Designing a nanobody against an MmcQ/YjbR family protein

This site on a bacterial MmcQ/YjbR family DNA-binding protein poses a problem of mixed chemistry. Aromatic and aliphatic side chains lie among histidines, lysines and arginines, spread over strands, loops and helix. A binder has to cover the nonpolar surfaces while leaving polar groups with either a partner or access to water.

Target sequence: MDLERARRFALSLPEAAEAPHFNYTSFRVAGKIFATAPPEGTHLHVFVDEEQREAALAIEPGFLEKLHWGKQVLGLRVTLAKAKPKFVESLLRQAWARKAPKRLL

Starting nanobody: QVQLVESGGGSVQAGGSLRLSCAASGNIRGIAIFGWFRQAPGKEREGVAALDLNGGTTYYADSVKGRFTVSLDNAKNTVYLQMNSLKPEDTALYYCAAAVIHYYDGGNDFDFKNYWGQGTQVTVSA

All structures and outcomes here are computed, and none has been checked by experiment. Numbering runs sequentially along each chain, with no antibody scheme applied. Each variant carries a mutation in the binder, usually in one of its recognition loops (CDRs), and is compared with the current lead, initially the starting nanobody.

1. D111E, in CDR3, is predicted to diminish binding. Asp111 rests against target Lys32 and hydrogen-bonds to the backbone of target Ile33. The longer glutamate keeps the Lys32 contact but exchanges that bond for a salt bridge to target Lys99, while binder Ile101 picks up target Trp69. The new ion pair may be poor compensation for the backbone bond. Asp111 stays.

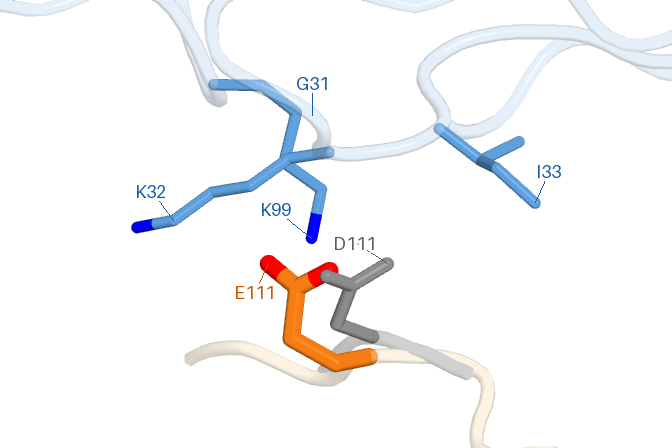
D111E beside target Lys32, Ile33 and Lys99, with the old side chain gray, the new one orange and target residues blue. In every panel, a dashed line is a polar contact in that particular model; the discussion ignores those that don't recur across predictions.

2. F110I, also in CDR3, is far inferior by the score. Phe110 lies against Phe47 and Leu74 of the target, and its backbone hydrogen-bonds to target Lys99. With isoleucine the complex cannot be modelled reliably, so its contacts are unknown. Hydrophobicity alone seems insufficient: a shorter, branched side chain may be unable to replace the flat ring. Phe110 is retained.

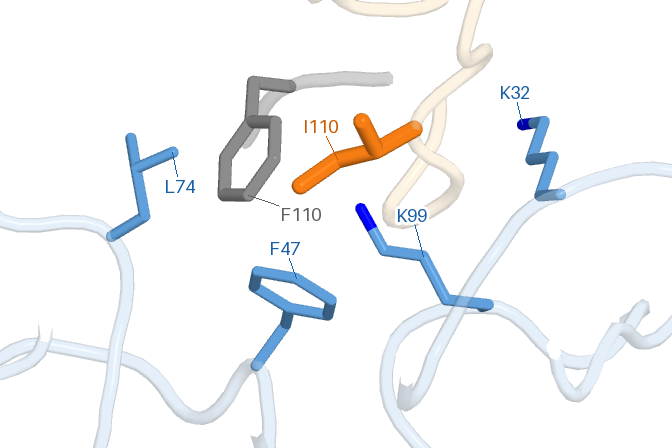
F110I, laid onto the earlier design's pose, with target Phe47, Leu74 and Lys99.

3. Y103F, in CDR3, is predicted to boost binding. Tyr103 both touches and hydrogen-bonds to target Gln72. Phenylalanine gives up the bond, keeps the contact and also reaches target Leu74, and binder Ile101 now meets target Trp69. Without its hydroxyl, the ring probably settles more easily against these nonpolar neighbors. This variant becomes the current lead.

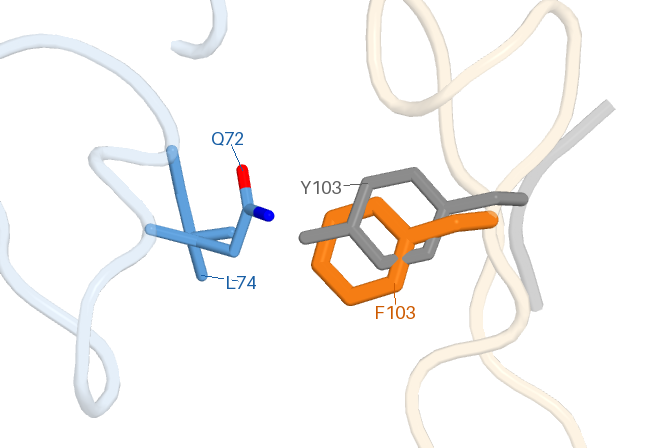
Y103F with target Gln72 and Leu74.

4. N114D, late in CDR3, is superior by the score. Asn114 only grazes target His21 and Phe22, whereas aspartate hydrogen-bonds to His21. A carboxylate is a strong acceptor for an imidazole NH, which plausibly explains the gain from so small a change in shape. Binder Ala32 also makes a backbone hydrogen bond to target Trp69. N114D joins Y103F in the current lead.

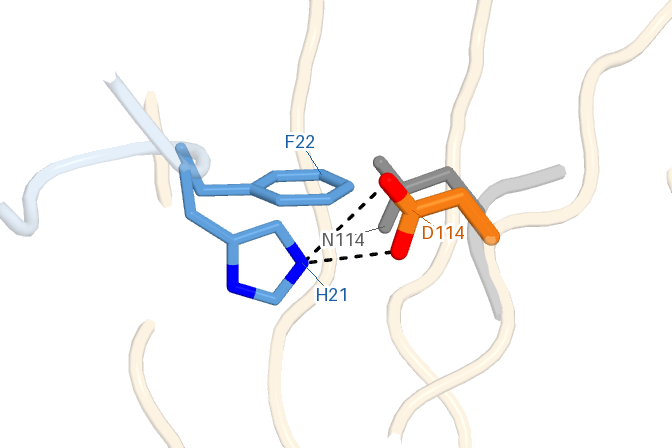
N114D with target His21 and Phe22.

5. Y59H, in CDR2, leaves predicted binding about the same. Histidine sits against the target loop residues Asn23 and Pro39 just as tyrosine does, although the backbone bond from binder Ala32 to target Trp69 disappears. Either ring apparently covers this surface adequately, and Tyr59 stays.

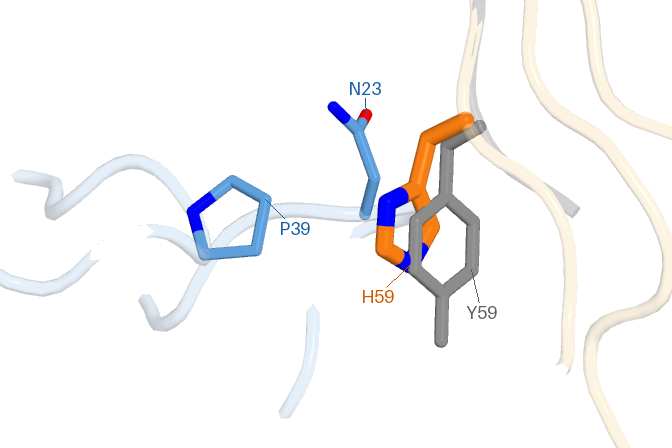
Y59H with target Asn23 and Pro39.

6. A99D, in CDR3, is predicted to diminish binding sharply. The methyl of Ala99 touches target Phe22. Aspartate contacts both Phe22 and target His21 and hydrogen-bonds to the latter, but binder Phe112 and Asp114 lose their interactions with His21, and binder Ala50 loses target Asn23. The newcomer seems to displace established partners while pressing a charge against an aromatic ring. The mutation is dropped.

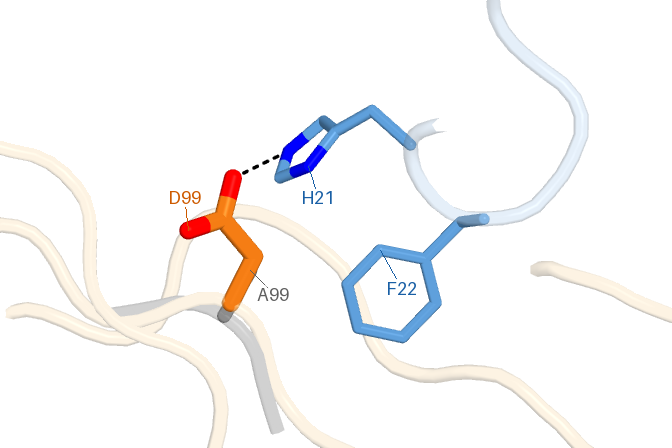
A99D with target His21 and Phe22.

7. D52Y, in CDR2, scores about level with the current lead. Asp52 hydrogen-bonds to target Asn23, Tyr24 and Trp69 and leans on Tyr24. Tyrosine lies against all of them but bonds only to Asn23. Binder Asn54 gains a bond to the backbone of target Gly70, while binder Ala32, Ile33 and Ala50 lose their links to target Trp69, Tyr24 and Asn23, respectively. Gains and losses appear to cancel, and Asp52 remains.

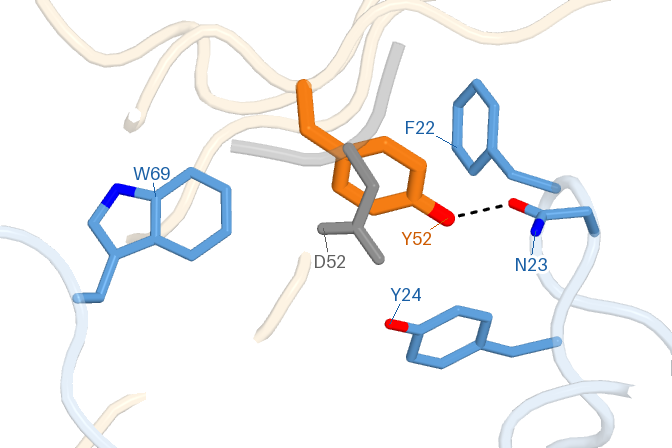
D52Y with target Asn23, Tyr24 and Trp69.

8. A99V, in CDR3, is inferior by the score. Valine extends alanine's contact with target Phe22 to target His21. Elsewhere, the same gain at binder Asn54 and the same losses at Ala32, Ile33 and Ala50 appear as with D52Y. Since both a charged and a nonpolar replacement do worse than alanine, space is probably tight here, with charge an added burden. Ala99 is kept.

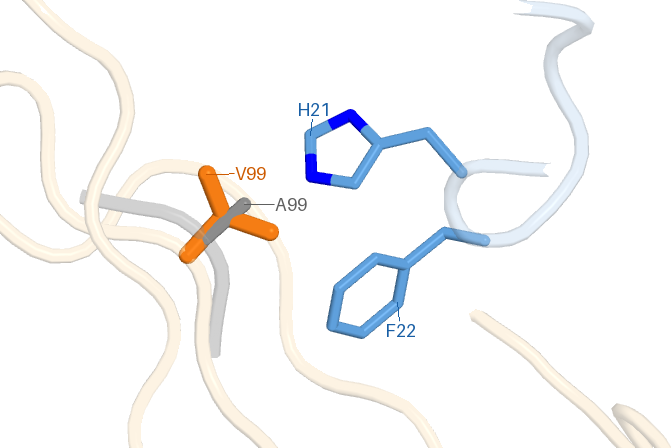
A99V with target His21 and Phe22.

9. D111E, now made in the CDR3 of the current lead, has no appreciable effect on predicted binding. In this background Asp111 forms salt bridges with target Lys32 and Lys99. Glutamate still lies along Lys32 and pairs with it, but lets go of Lys99, and binder Ala32 and Ile33 lose their links to target Trp69. Aspartate has no bond to the target backbone to forfeit this time, which may be why the outcome differs. Asp111 stays.

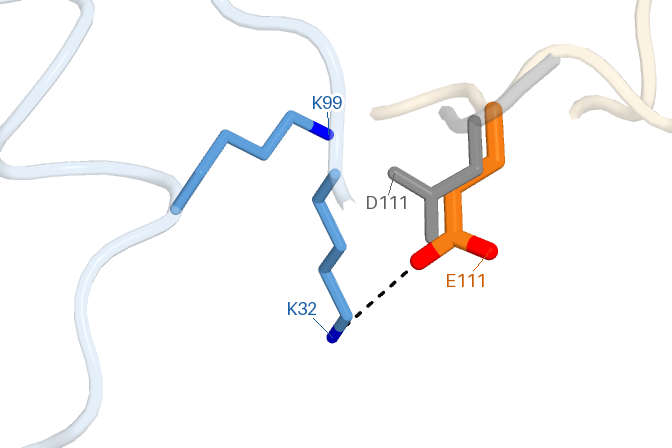
D111E with target Lys32 and Lys99.

10. G55F, in CDR2, is predicted to boost binding. Glycine makes no consistent contact, whereas the phenyl ring lies across His45, Leu67 and Arg77 on the target's strands. Binder Leu53 and Phe103 also come to touch target Trp69, as Ala32 loses its backbone bond and binder Ile33 its contact there. The likely benefit is newly covered surface, since an aromatic ring suits leucine and the flat groups of histidine and arginine alike. The current lead now carries Y103F+N114D+G55F.

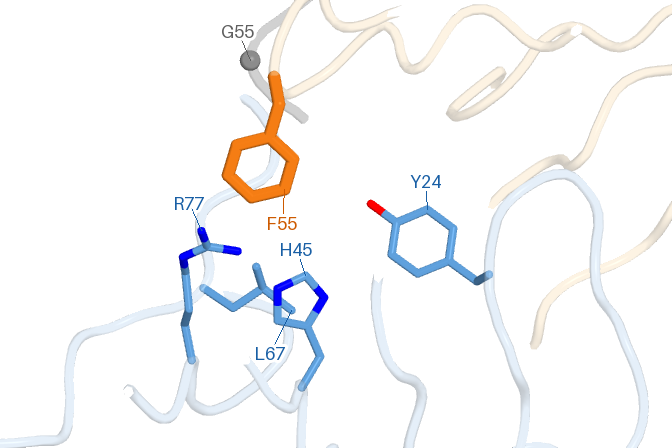
G55F with target His45, Leu67 and Arg77.

11. N54R, in CDR2, proves far inferior by the score. Asn54 hydrogen-bonds to the backbone of target His68 and rests on target Trp69. Arginine keeps the His68 bond, but lies against target Tyr24, His45 and Leu67, with a backbone bond to target Thr36, and the whole binder shifts. Binder Ile33 and Asp52 lose Tyr24, and binder Leu53 loses Trp69. The long side chain seems to win its contacts at its neighbors' expense, so Asn54 is retained.

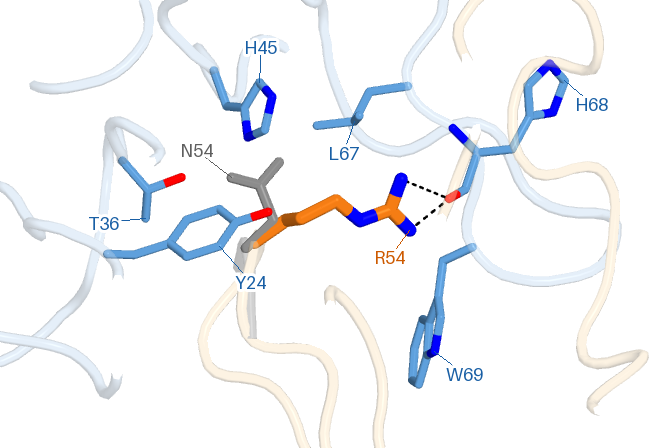
N54R, with the old binder laid onto the new pose, near target Tyr24, Thr36, His45, Leu67, His68 and Trp69.

12. F103Y, which restores the original CDR3 residue, is predicted to diminish binding. Phe103 touches target Trp69, Gln72 and Leu74. Tyrosine keeps Gln72 and Leu74 but loses Trp69, as does binder Leu53, and its earlier hydrogen bond does not return. The comparison in both directions suggests that the hydroxyl is a liability here. Phe103 stays.

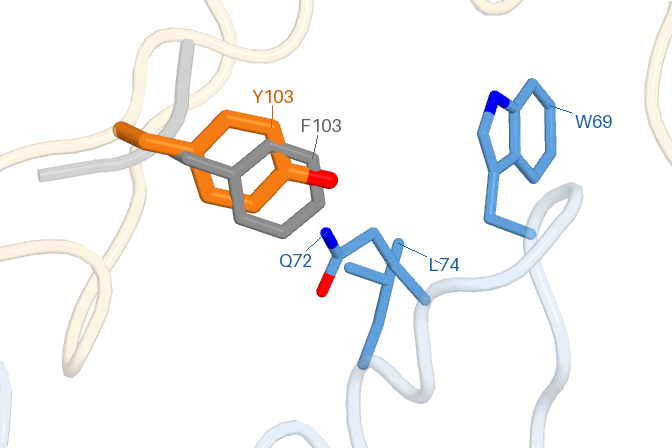
F103Y with target Trp69, Gln72 and Leu74.

13. F110W, in CDR3, is inferior by the score. Tryptophan preserves phenylalanine's contacts with target Phe47 and Leu74 and the backbone bond to target Lys99. Binder Ile33 regains target Trp69, but binder Leu53 and Phe103 lose it, and binder Asp111 no longer pairs with target Lys32. The larger ring may fit only by nudging the surrounding loops. Phe110 is kept.

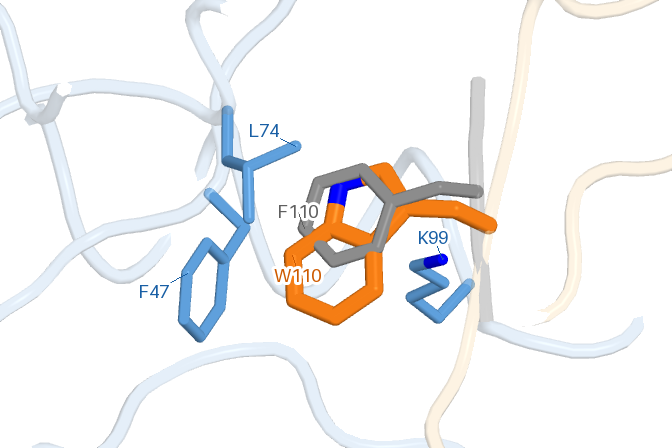
F110W with target Phe47, Leu74 and Lys99.

14. A98V, in CDR3, makes little difference to predicted binding. Alanine and valine both merely brush target Phe22, and binder Asp52 loses its close contact with target Tyr24. Unlike its neighbor at 99, this position hardly takes part in the interface, which probably explains its tolerance. Ala98 remains.

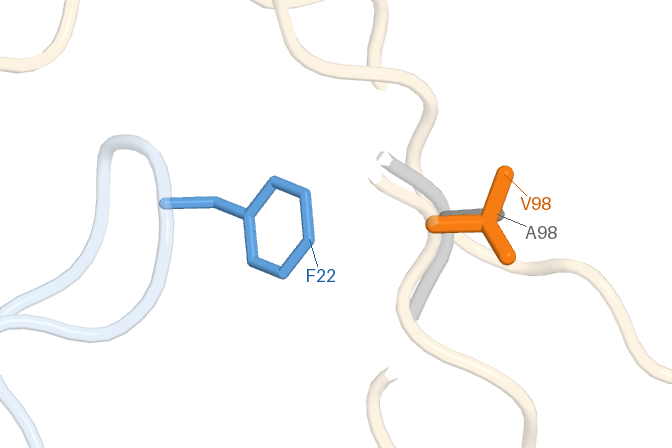
A98V with target Phe22.

15. D52R, in CDR2, is predicted to diminish binding. In the current lead, Asp52 touches and hydrogen-bonds to target Tyr24. Arginine does both and adds a bond to target Asn23, yet binder Ile33 loses Tyr24 and binder Phe55 loses target His45 and Leu67. Tyrosine was tolerated here before Phe55 arrived, so bulk alone is a doubtful explanation, and disturbance of the Phe55 patch seems likelier. Asp52 stays.

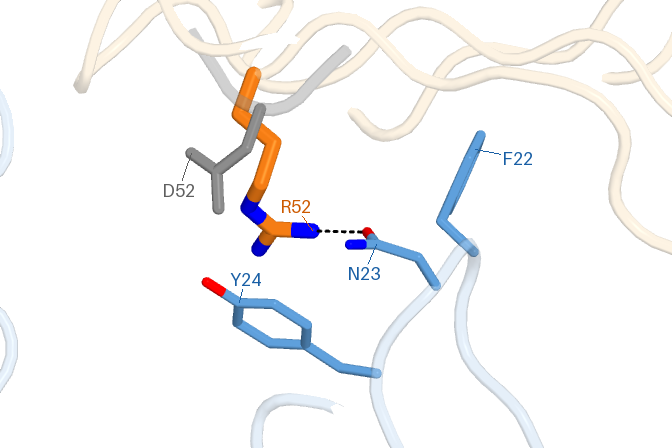
D52R with target Asn23 and Tyr24.

16. F110E, in CDR3, is predicted to diminish binding greatly. Glutamate forms salt bridges with Arg98 and Lys99 in the target's helix, but gives up phenylalanine's contacts with target Phe47 and Leu74 and the backbone bond to Lys99. Binder Asp111 also loses its salt bridge to target Lys32. Exposed ion pairs compete with water and apparently cannot replace a well-fitted ring. The mutation is discarded.

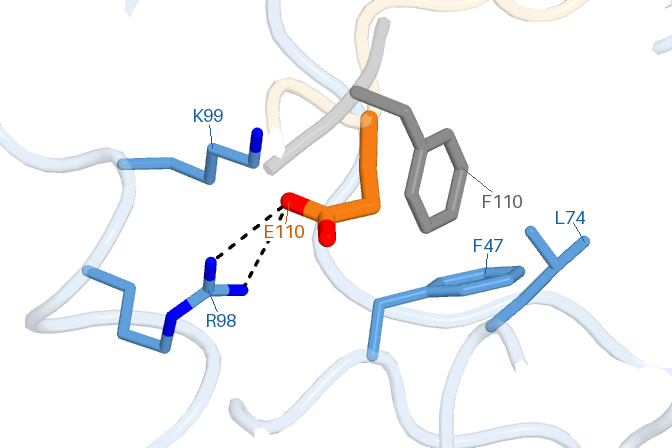
F110E with target Phe47, Leu74, Arg98 and Lys99.

17. N54E, in CDR2, comes out inferior by the score. Glutamate still touches target Trp69 and now lies against target His68, but it hydrogen-bonds to the backbone of target Gly70 instead of His68. Together with N54R, this suggests that a short, neutral side chain fits here better than a long, charged one. Asn54 is kept.

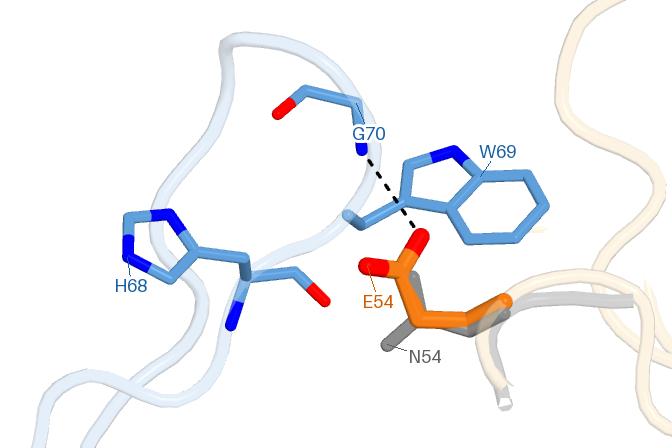
N54E with target His68, Trp69 and Gly70.

18. I33T, in CDR1, is far inferior by the score. Binder Ile33 nestles against target Phe22 and Tyr24. Threonine leaves both and touches target Trp69 instead, and the binder shifts, with its Asp52 losing contact with Tyr24 and its Leu53 with Trp69. The smaller, more polar side chain probably cannot fill the space by the aromatic rings, which may help set the binder's orientation. Isoleucine stays.

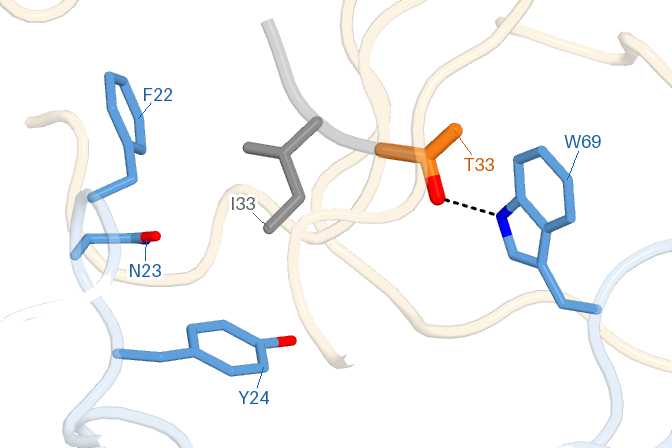
I33T with target Phe22, Tyr24 and Trp69.

19. F55D, in CDR2, is predicted to diminish binding. The ring's contacts with target His45, Leu67 and Arg77 vanish, and aspartate finds no consistent partner, even in Arg77. Binder Asp52 loses its close contact with target Tyr24, and binder Phe103 loses target Trp69. Like glycine, aspartate leaves this patch uncovered, supporting the inference that the ring itself matters. Phe55 is retained.

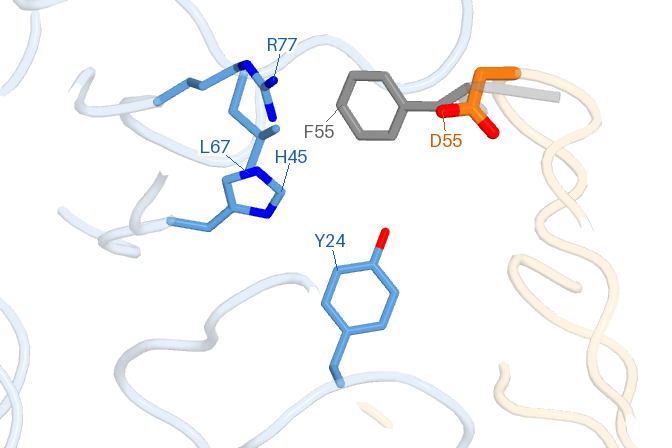
F55D with target His45, Leu67 and Arg77.

The best design overall is Y103F+N114D+G55F. It is far superior to the starting nanobody by the score, and its interface is predicted with confidence.

Final sequence: QVQLVESGGGSVQAGGSLRLSCAASGNIRGIAIFGWFRQAPGKEREGVAALDLNFGTTYYADSVKGRFTVSLDNAKNTVYLQMNSLKPEDTALYYCAAAVIHFYDGGNDFDFKDYWGQGTQVTVSA

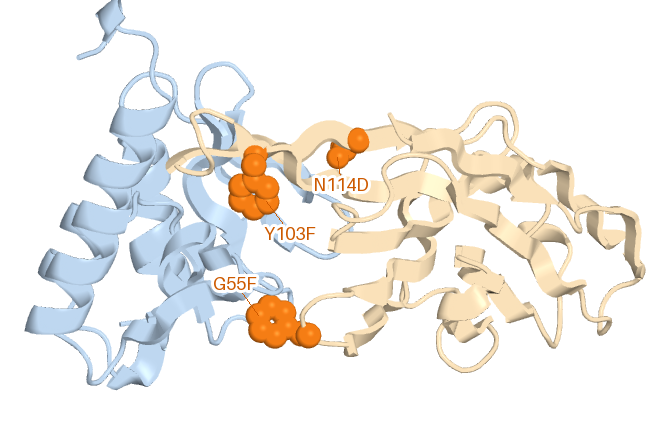
The whole final complex, with the target pale blue, the binder pale orange and the side chains that differ from the start as orange spheres.

For this target, the predictions favor well-fitted nonpolar side chains at the main contact points. Binder position 110 calls for phenylalanine against target Phe47 and Leu74, and position 33 for isoleucine against target Phe22 and Tyr24. Phenylalanine also suits position 103, beside target Trp69, Gln72 and Leu74, and position 55, across target His45, Leu67 and Arg77. Target Phe22 is further enclosed by binder Phe37, Ala97 and Ala99, and the last of these is best left small. Binder Phe112, never varied, covers target His21, Ile33 and Phe47.

Among polar groups, the predictions favor short side chains with a partner in reach: binder Asp114 for target His21, Asn54 for the backbone of target His68, and Asp52 for target Tyr24, although tyrosine did about as well at 52 in an earlier lead. Binder Asp109 and Asp111 complement the target's Arg98, Lys99 and Lys32, and lengthening 111 brings no predicted gain. Binder positions 59 and 98 tolerate the modest changes tried.

The changes the predictions disfavor are replacing the ring at binder position 55 or 110 with an acid, shrinking or enlarging it at 110, adding a hydroxyl at 103, putting threonine at 33, crowding 99, and placing arginine at 52 or a long, charged side chain at 54. Several of these create new hydrogen bonds or salt bridges and still score worse, so each new contact has to be weighed against the ones it displaces.